# Shaping a nanobody against an FHA domain

The target is an FHA domain-containing protein from Actinomycetota, possibly just one domain of the full protein. The binding site is built mostly from loops, where charged side chains lie beside hydrophobic ones. Our binder is a 125-residue nanobody, numbered sequentially along its chain rather than by an antibody scheme.

Target sequence: MASLEIEGVEQTIDLQDKTEHTLGRMDSASHSYPDVDLNPFNAADAGVSRRHAKITRLGEDRYYVMDLSSTNYTFVNGEQLEPFEPKVLTDGDEILLGTLKLFFRA

Starting nanobody: QVQLVESGGGSVQAGGSLRLSCAASGYTDSIRTMGWFRQAPGKEREGVAALRTSSGKTYYADSVKGRFTVSLDNAKNTVYLQMNSLKPEDTALYYCAALFYYLSGSLEAKFYGYWGQGTQVTVSA

The predicted pose of the binder on its target:
Amino acid sequence: MASLEIEGVEQTIDLQDKTEHTLGRMDSASHSYPDVDLNPFNAADAGVSRRHAKITRLGEDRYYVMDLSSTNYTFVNGEQLEPFEPKVLTDGDEILLGTLKLFFRA
Amino acid sequence: QVQLVESGGGSVQAGGSLRLSCAASGYTDSIRTMGWFRQAPGKEREGVAALRTSSGKTYYADSVKGRFTVSLDNAKNTVYLQMNSLKPEDTALYYCAALFYYLSGSLEAKFYGYWGQGTQVTVSA
């Protein structure tokens, strides 16, 4: 059902198990423990913050993304998000965390 | 903050059985996937089996399908690996690992962020 695809990556991230998923880079030295650790997907090279963005499910099939005041911003279909301001996601939306490209699938 | 402790390793003759346990403690409510991995001397760590904690859906490496079964006891926050029809090539250090999200179809160690210390399984000819 709802998932994230990462450009060039075969595996997909299932979003159905929680109402919120924090996206970022795990870093034990700074006590950063996002729900989805993007380090395996070259997130540091892409400029992904330790706490970069959050995807929230409201109701049974509505999803929002929110930038968490990231260093290199969150973009949805080329639009830079204001920090902490939710943006509705629809099927096929491109999400850029810095330069890391994701696609939302409903 | 989540801790994983494996147990149940040992020595067994080919054709025998062993049951491994992995007890999880700490922020266990956030665990979404638990996996079993193994590493033989001189080889890379490889995925053996994984389980989604909410649905109980399981995944197995081709080399162990039909012989190994992964299961979960939610009340004890413990995942098990039942290993039947053991072969000498199953000899390895077995690790438990955890993820805080679901990743489709992956038994690749690089995706897992939380690991136990390992328990040795030795299968003699």
């Amino acid at each position: 059902m709802a998932s994230l695809e990462i450009e060039g990556v075969e595996q997909t991230i299932d979003l159905q198990d929680k109402t919120e998923h924090t996206l970022g880079r795990m870093d034990s030295a700074s006590h950063s423990y996002p729900d989805v650790d993007l380090n395996p997907f070259n997130a540091a090279d892409a400029g992904v913050s330790r706490r970069h963005a959050k995807i929230t499910r409201l109701g049974e099939d509505r999803y929002y993304v929110m930038d968490l005041s990231s260093t290199n911003y969150t973009f949805v279909n080329g639009e830079q998000l204001e920090p902490f301001e939710p943006k509705v996601l629809t099927d096929g939306d491109e999400i850029l965390l810095g330069t890391l490209k994701l696609f939302f699938r409903a | 903050q989540v801790q994983l402790v494996e147990s149940g390793g040992g020595s067994v003759q080919a054709g025998g059985s062993l049951r491994l346990s992995c007890a999880a403690s700490g922020y266990t409510d956030s665990i979404r996937t638990m996996g079993w991995f193994r590493q033989a001397p001189g080889k890379e760590r490889e995925g053996v089996a994984a389980l989604r904690t909410s649905s109980g859906k399981t995944y197995y490496a081709d080399s162990v399908k039909g012989r190994f079964t992964v299961s979960l006891d939610n009340a004890k926050n413990t995942v098990y690996l039942q290993m039947n029809s053991l072969k000498p090539e199953d000899t390895a250090l077995y690790y438990c690992a955890a993820l805080f999200y679901y990743l489709s179809g992956s038994l690749e160690a690089k995706f897992y962020g939380y690991w136990g210390q390992g328990t040795q399984v030795t299968v003699s000819a």

Every structure and effect described here is computed, not measured.

The nanobody's CDR3 loop makes most of the starting contacts, including backbone hydrogen bonds to the target's Thr12, Asp14 and Lys18. CDR1 and CDR2 each add a salt bridge. Every step mutates the current lead, meaning the best nanobody so far, and is compared with it.

## 1. Tyr101 to His, Gly113 to Val

With these two mutations in place, the nanobody is predicted to bind worse. In the lead, Tyr101 of CDR3 rests against the target's Ile13 and Val36, while Gly113, later in that loop, grazes the target's Met26. Histidine is smaller and more polar than tyrosine, and valine adds bulk. Either could be responsible, and the variant has no reliable pose to inspect.

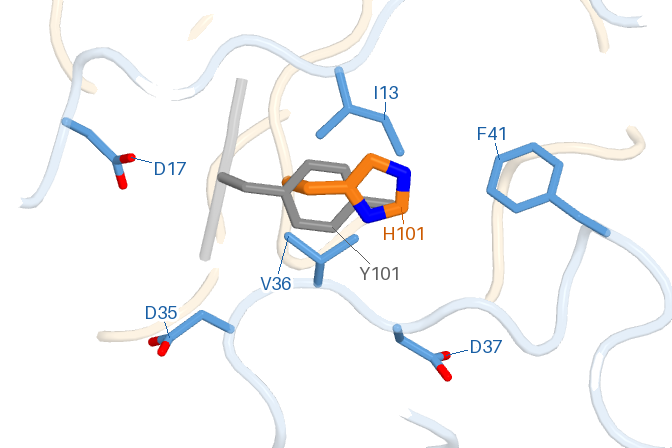
Tyr101 to His near the target's Ile13 and Val36, with the old side chain gray, the new one orange and target residues blue. In every panel, a dashed line is a polar contact in that particular model; the description keeps to bonds found in a majority of the models.

## 2. Tyr101 to Leu, Leu103 to Glu

Predicted binding by this variant trails that of the current lead, and its placement is uncertain. Leucine keeps position 101 hydrophobic but loses the flat ring. Leu103, also in CDR3, lies against the target's Gln11 and Ile13, so glutamate may bring a charge onto a greasy surface. We cannot separate the two effects.

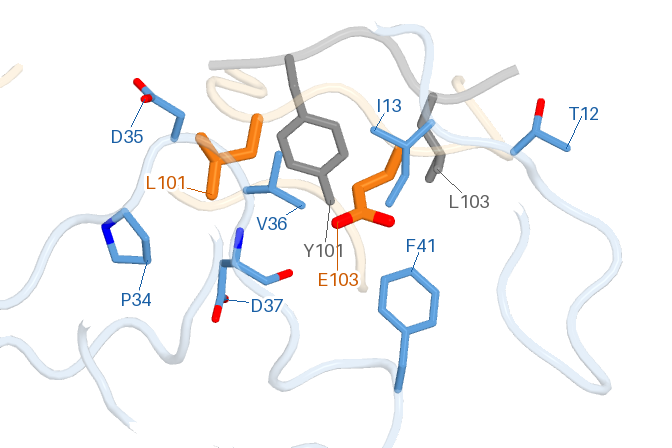
Tyr101 to Leu and Leu103 to Glu, overlaid on the lead's pose near the target's Ile13 and Val36.

## 3. Arg32 to Tyr, Ser104 to Ala

Set against the current lead, this variant is a weaker binder in the prediction. Arg32 of CDR1 forms a salt bridge with the target's Asp17 but also presses against its positively charged Lys18. Ser104 of CDR3 hydrogen-bonds to the target's Thr12. Losing either the charge or the serine hydroxyl might matter, but no clear pose emerges.

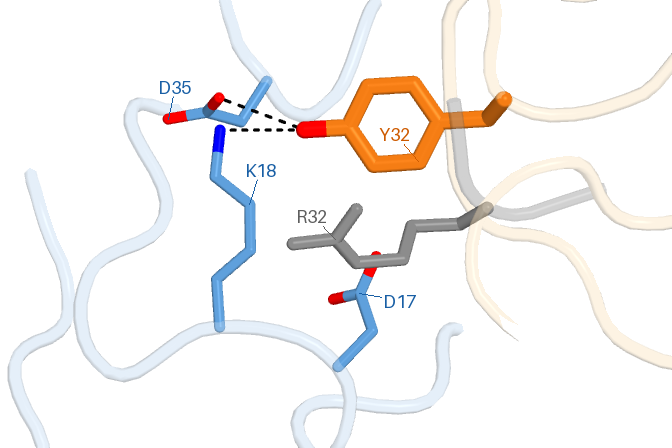
Arg32 to Tyr beside the target's Asp17 and Lys18.

## 4. Arg32 to Ser, Tyr114 to Leu

This mutant looks like an improvement in the prediction. Ser32 gives up the salt bridge but still touches the target's Asp17, and no longer holds a like charge near its Lys18. The nanobody's Arg52 now pairs with Asp17, and its Ser30 gains a backbone hydrogen bond to Lys18. Meanwhile, the nanobody's Tyr102 leaves Asp17, and Leu114 in CDR3 loses tyrosine's contact with the target's Met26. Relief of repulsion is a plausible, though untested, explanation. Both mutations carry forward.

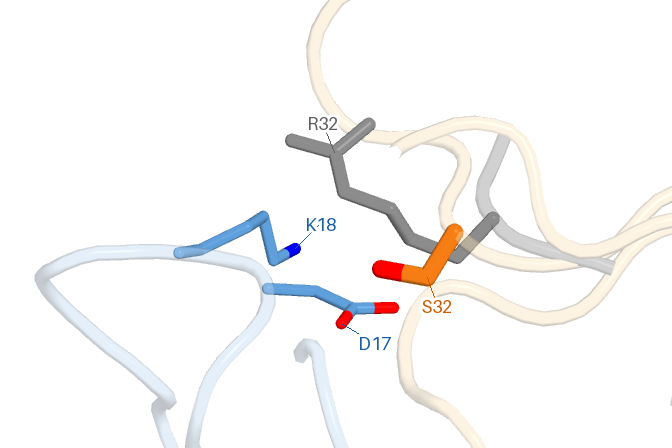
Arg32 to Ser beside the target's Asp17 and Lys18.

## 5. Tyr102 to Ser, Gly113 to Val

The short version for this pair: predicted binding is much worse. Tyr102 of CDR3 lies against the target's Asp14 and pairs with it backbone to backbone. Serine could keep that bond but would cover less surface. Valine again adds bulk near the target's Met26. With no dependable pose, the blame stays unassigned.

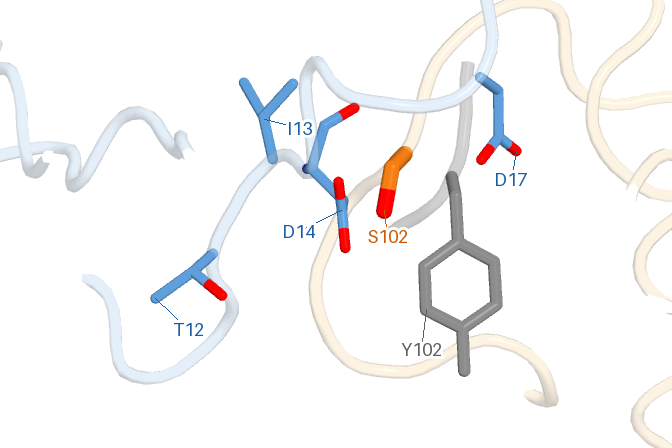
Tyr102 to Ser, overlaid on the lead's pose near the target's Asp14 and Asp17.

## 6. Tyr102 to Asn, Leu114 to Tyr

With Asn102 in place and Tyr114 restored, the nanobody is expected to bind better. Asn102 keeps the backbone bond to the target's Asp14 and adds a hydrogen bond to its Asp17, a natural partner for an amide. Tyr114 packs against the target's Met26 and Tyr33, where leucine made no lasting contact. Either gain may offset the lost salt bridge between the nanobody's Arg52 and Asp17. This becomes the current lead.

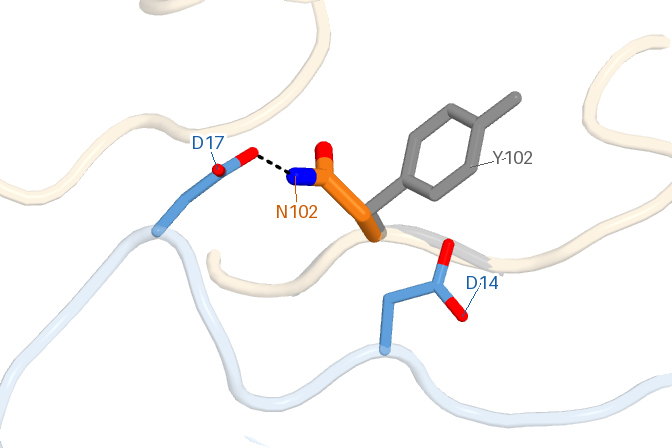
Tyr102 to Asn beside the target's Asp14 and Asp17.

## 7. Ser32 to Tyr, Ser104 to Gly

Modelled binding by this variant falls far below that of the current lead, with no convincing pose. Ser32 only brushes the target's Lys18, and a ring may crowd that spot. Ser104 makes hydrogen bonds to the backbone of the target's Thr12; glycine removes the hydroxyl and may loosen the loop. As in step 3, the two positions change together.

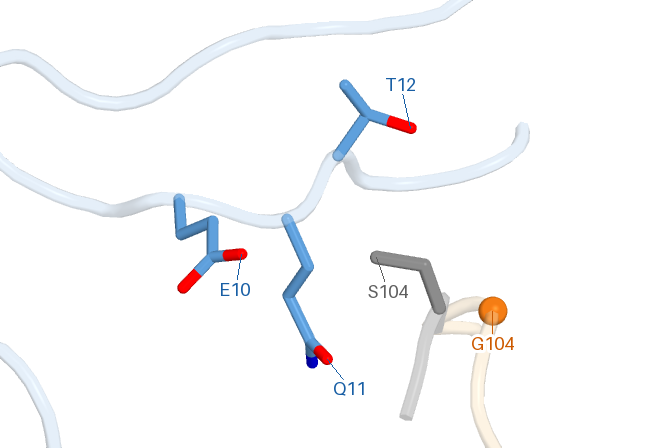
Ser104 to Gly near the target's Gln11 and Thr12.

## 8. Arg52 to Tyr, Asn102 to Thr

Set against the current lead, this variant is a roughly equivalent binder in the prediction. Tyr52 in CDR2 loses arginine's salt bridge to the target's Asp14 and finds no stable partner. Thr102 keeps both of asparagine's hydrogen bonds and also packs against Asp14. The salt bridge may be dispensable, or threonine may compensate. Neither mutation is kept.

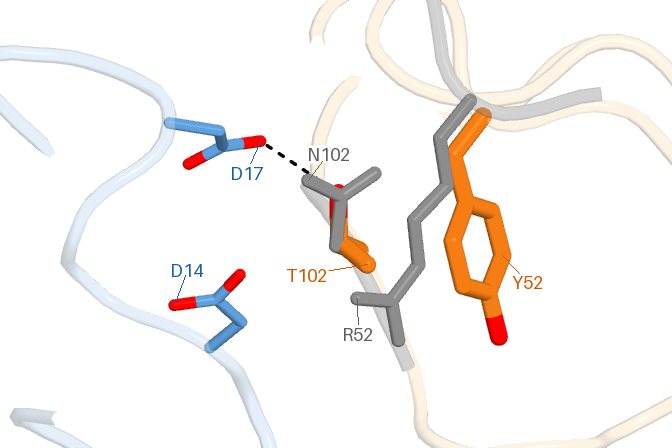
Asn102 to Thr and Arg52 to Tyr near the target's Asp14 and Asp17.

## 9. Gly113 to Leu

This mutant looks like a large step backward in the prediction, and it has no settled pose. Here a single mutation is responsible. Gly113 scarcely meets the target's Met26, so its value probably lies in leaving room or permitting a particular backbone shape. Either reading also fits the earlier valine variants.

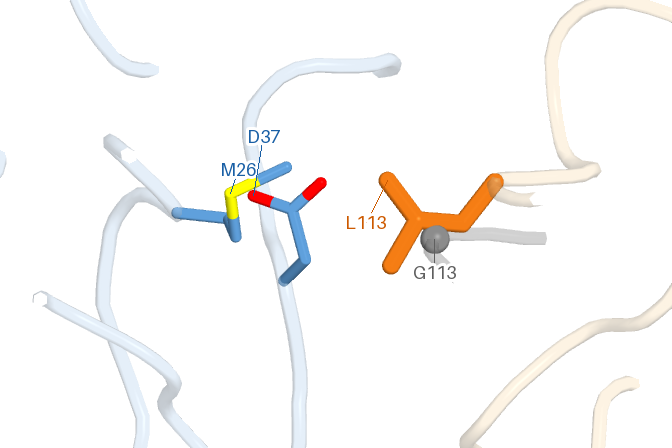
Gly113 to Leu near the target's Met26 and Asp37.

## 10. Tyr101 to Lys, Asn102 to Leu

The short version for these neighbors: much worse binding is predicted. Lysine brings a charge to where Tyr101 covers the target's Ile13 and Val36, and leucine's side chain cannot replace the hydrogen bond from Asn102 to the target's Asp17. Both are plausible mismatches, though the pose is too uncertain to confirm either.

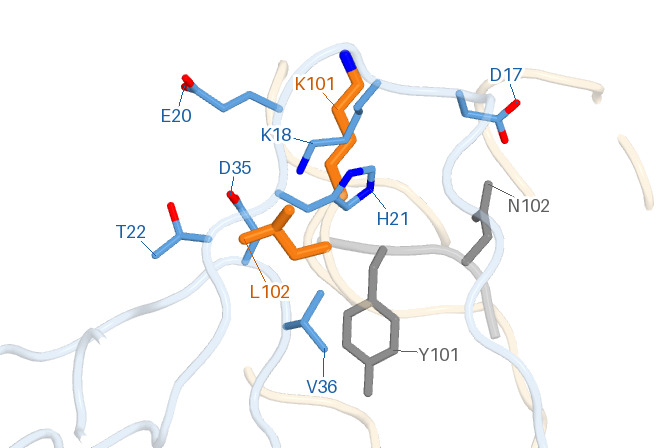
Asn102 to Leu and Tyr101 to Lys, overlaid on the lead's pose near the target's Asp17 and Val36.

## 11. Phe100 to Leu, Phe111 to Val

With both CDR3 rings replaced, the nanobody is predicted to bind far worse and lacks a reliable pose. Phe100 packs against the target's Asp35 and makes a backbone hydrogen bond to its Lys18. Phe111 spans the target's Gln11, Pro40 and Phe41. The replacements are still hydrophobic, so size or shape probably matters in at least one position.

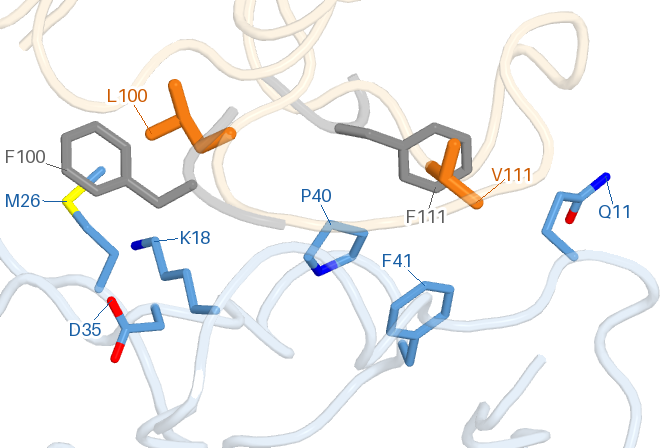
Phe111 to Val and Phe100 to Leu near the target's Lys18, Asp35, Pro40 and Phe41.

## 12. Thr33 to Ile

Computed binding by this variant surpasses that of the current lead. Neither residue at this CDR1 position steadily touches the target, and the nanobody's Leu103 even loses contact with the target's Ile13. The contacts do not explain the gain, though isoleucine might support the loops from within. Ile33 carries forward.

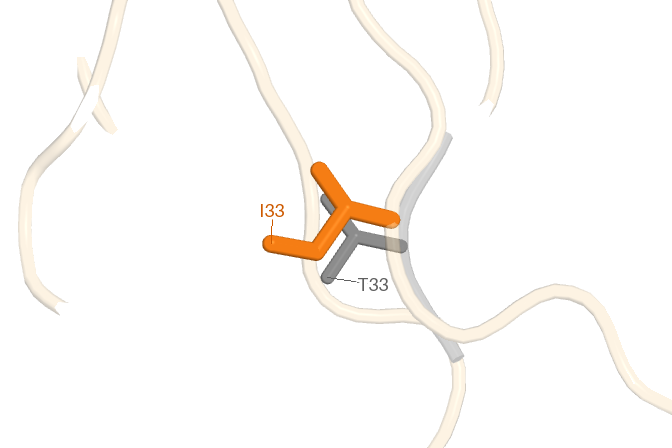
Thr33 to Ile, with no target residue close enough to draw.

## 13. Tyr101 to Ser

Set against the current lead, this variant is a much weaker binder in the prediction, with no trustworthy pose. This step isolates position 101. Serine is probably too small and polar to cover the target's Ile13 and Val36. Together with the histidine, leucine and lysine variants, it suggests a need for a large aromatic side chain.

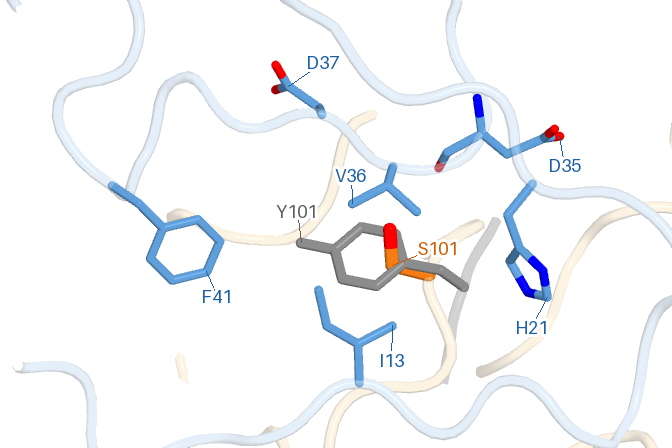
Tyr101 to Ser, overlaid on the lead's pose near the target's Ile13 and Val36.

## 14. Ser32 to Lys, Gly113 to Leu

This mutant looks like a major setback in the prediction. Ser32 now hydrogen-bonds to the target's Asp17, and lysine would return a positive charge near its Lys18. However, Leu113, near the target's Met26, was very damaging alone, and without a clear pose we learn little about Lys32.

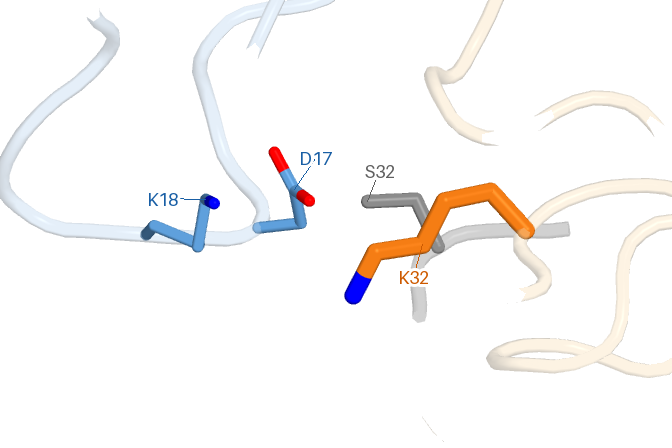
Ser32 to Lys beside the target's Asp17 and Lys18.

## 15. Ser32 to Ala, Tyr101 to His

The short version here: far worse predicted binding, and no dependable pose. Alanine lacks the hydroxyl that Ser32 offers the target's Asp17, while histidine again shrinks the ring over its Ile13 and Val36. Position 101 is the likelier cause given step 13, but both may contribute.

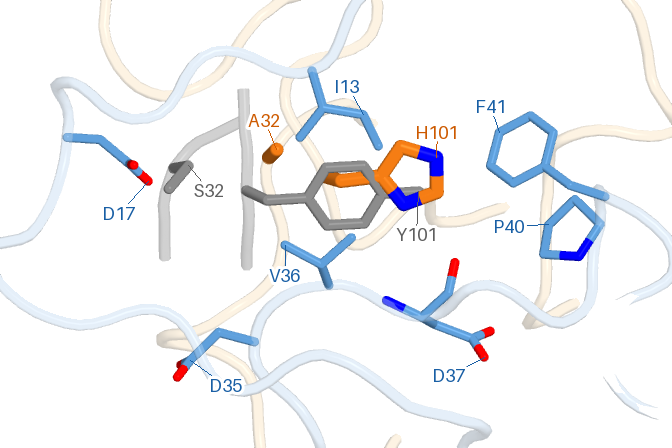
Tyr101 to His and Ser32 to Ala near the target's Ile13, Asp17 and Val36.

## 16. Ser30 to Ala, Ser106 to Arg

With these mutations in place, the nanobody is expected to bind better. Ala30 in CDR1 keeps the backbone hydrogen bond to the target's Lys18, which needs no hydroxyl. Position 106 in CDR3 makes no steady target contact before or after.

The changes appear elsewhere. The nanobody's Arg52 regains its salt bridge to the target's Asp17, Asn102 packs against the target's Asp14, and Glu108 hydrogen-bonds to the target's Gln11. The nanobody's Ser104 loses one bond to the target's Thr12. Both mutations join the current lead.

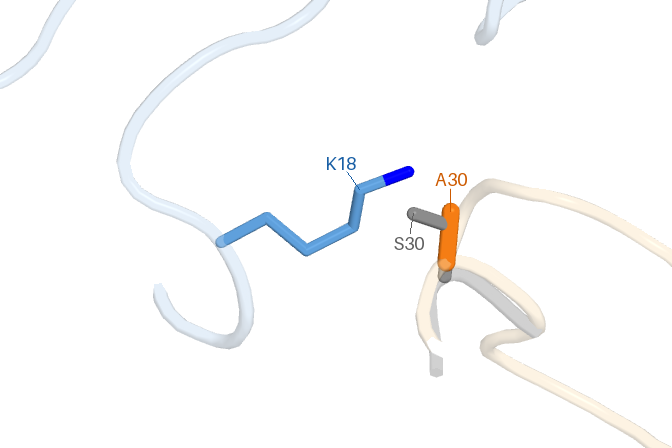
Ser30 to Ala beside the target's Lys18.

## 17. Tyr101 to Ser, Arg106 to Ser

Predicted binding by this variant lags far behind that of the current lead, and its position is unresolved. Arg106 has no direct contact to lose, whereas Tyr101 covers the target's Ile13 and Val36. Losing that ring could be explanation enough, as step 13 suggests.

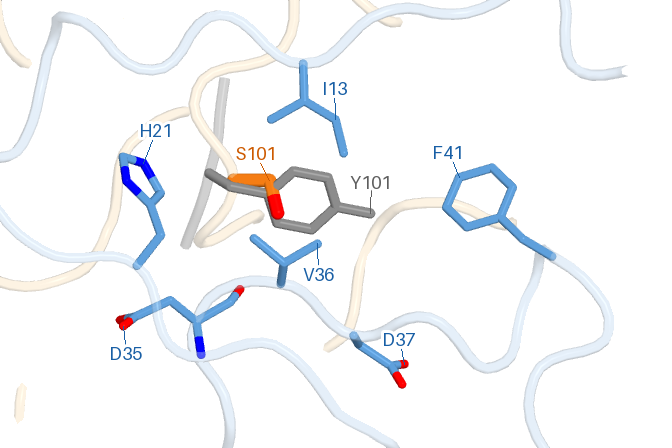
Tyr101 to Ser, overlaid on the lead's pose near the target's Ile13 and Val36.

## 18. Tyr101 to Ser, Gly113 to Leu

Set against the current lead, this variant is a far weaker binder in the prediction. It removes the ring from the target's Ile13 and Val36 and adds bulk near its Met26. Each mutation was harmful alone, and together they again yield no credible pose.

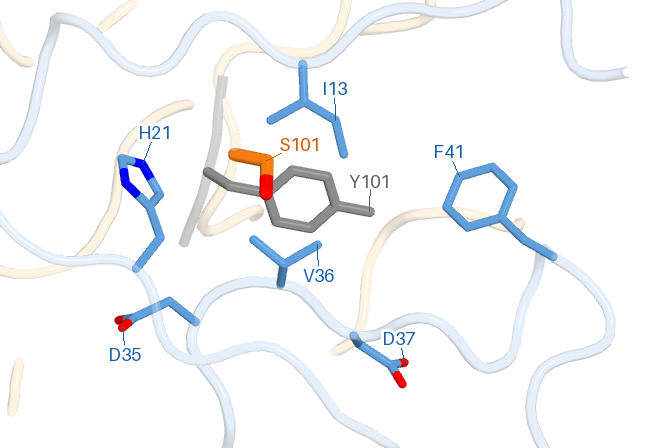
Tyr101 to Ser, overlaid on the lead's pose near the target's Ile13, Val36 and Phe41.

## 19. Arg106 to Ser

This reversion looks like a step backward in the prediction. Neither side chain steadily contacts the target, yet the salt bridge from the nanobody's Arg52 to the target's Asp17 disappears. Arginine therefore seems to help indirectly, perhaps through loop shape or attraction to the acidic target. Arg106 stays.

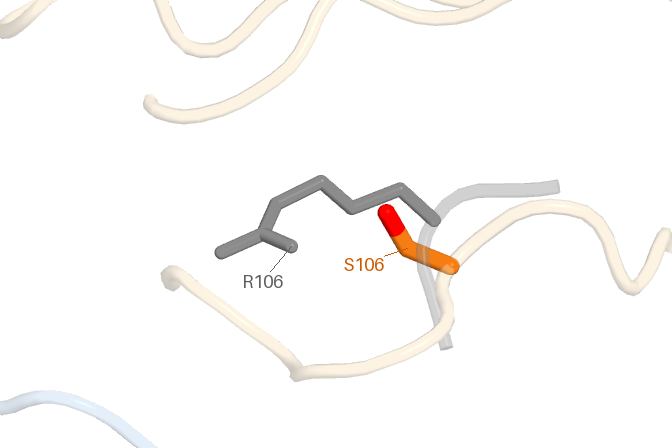
Arg106 to Ser, with no target residue close enough to draw.

## The resulting design

The best design comes from step 16 and carries Ser30 to Ala, Arg32 to Ser, Thr33 to Ile, Tyr102 to Asn and Ser106 to Arg. It is predicted to bind far better than the starting nanobody, with a confidently modelled interface.

Final nanobody: QVQLVESGGGSVQAGGSLRLSCAASGYTDAISIMGWFRQAPGKEREGVAALRTSSGKTYYADSVKGRFTVSLDNAKNTVYLQMNSLKPEDTALYYCAALFYNLSGRLEAKFYGYWGQGTQVTVSA

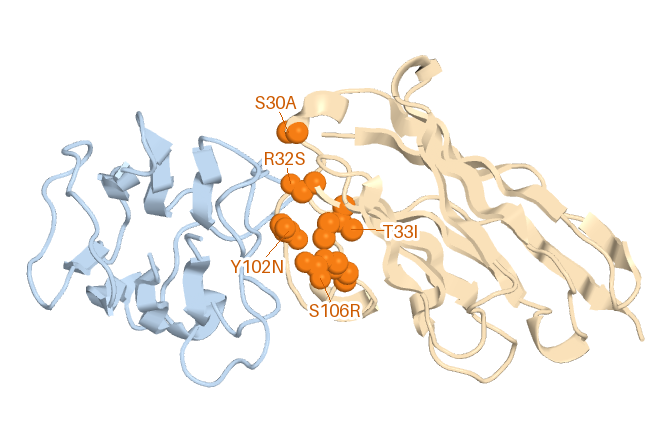
The final complex, with the target pale blue, the nanobody pale orange and side chains that differ from the start as orange spheres.

## What this target wants

The predictions favor a CDR3 that pairs with the target's backbone at Thr12 and Asp14, through binder positions 104 and 102, and covers the hydrophobic surface nearby. The clearest preferences are Tyr101 over the target's Ile13 and Val36, and glycine at 113. Phe100, Leu103, Ser104 and Phe111 also seem worth keeping, although none is tested alone, as does Tyr114 against the target's Met26 and Tyr33.

Near the target's Asp17, the favored designs carry asparagine or threonine at binder position 102 and serine at 32. The binder's Arg52 pairs with both Asp14 and Asp17 but may be replaceable. Its Ile33 and Arg106 help without steady target contact.

The predictions argue against shrinking the ring at 101 or adding bulk at 113. More tentatively, they discourage charges on the hydrophobic patch and a long positive side chain beside the target's Lys18.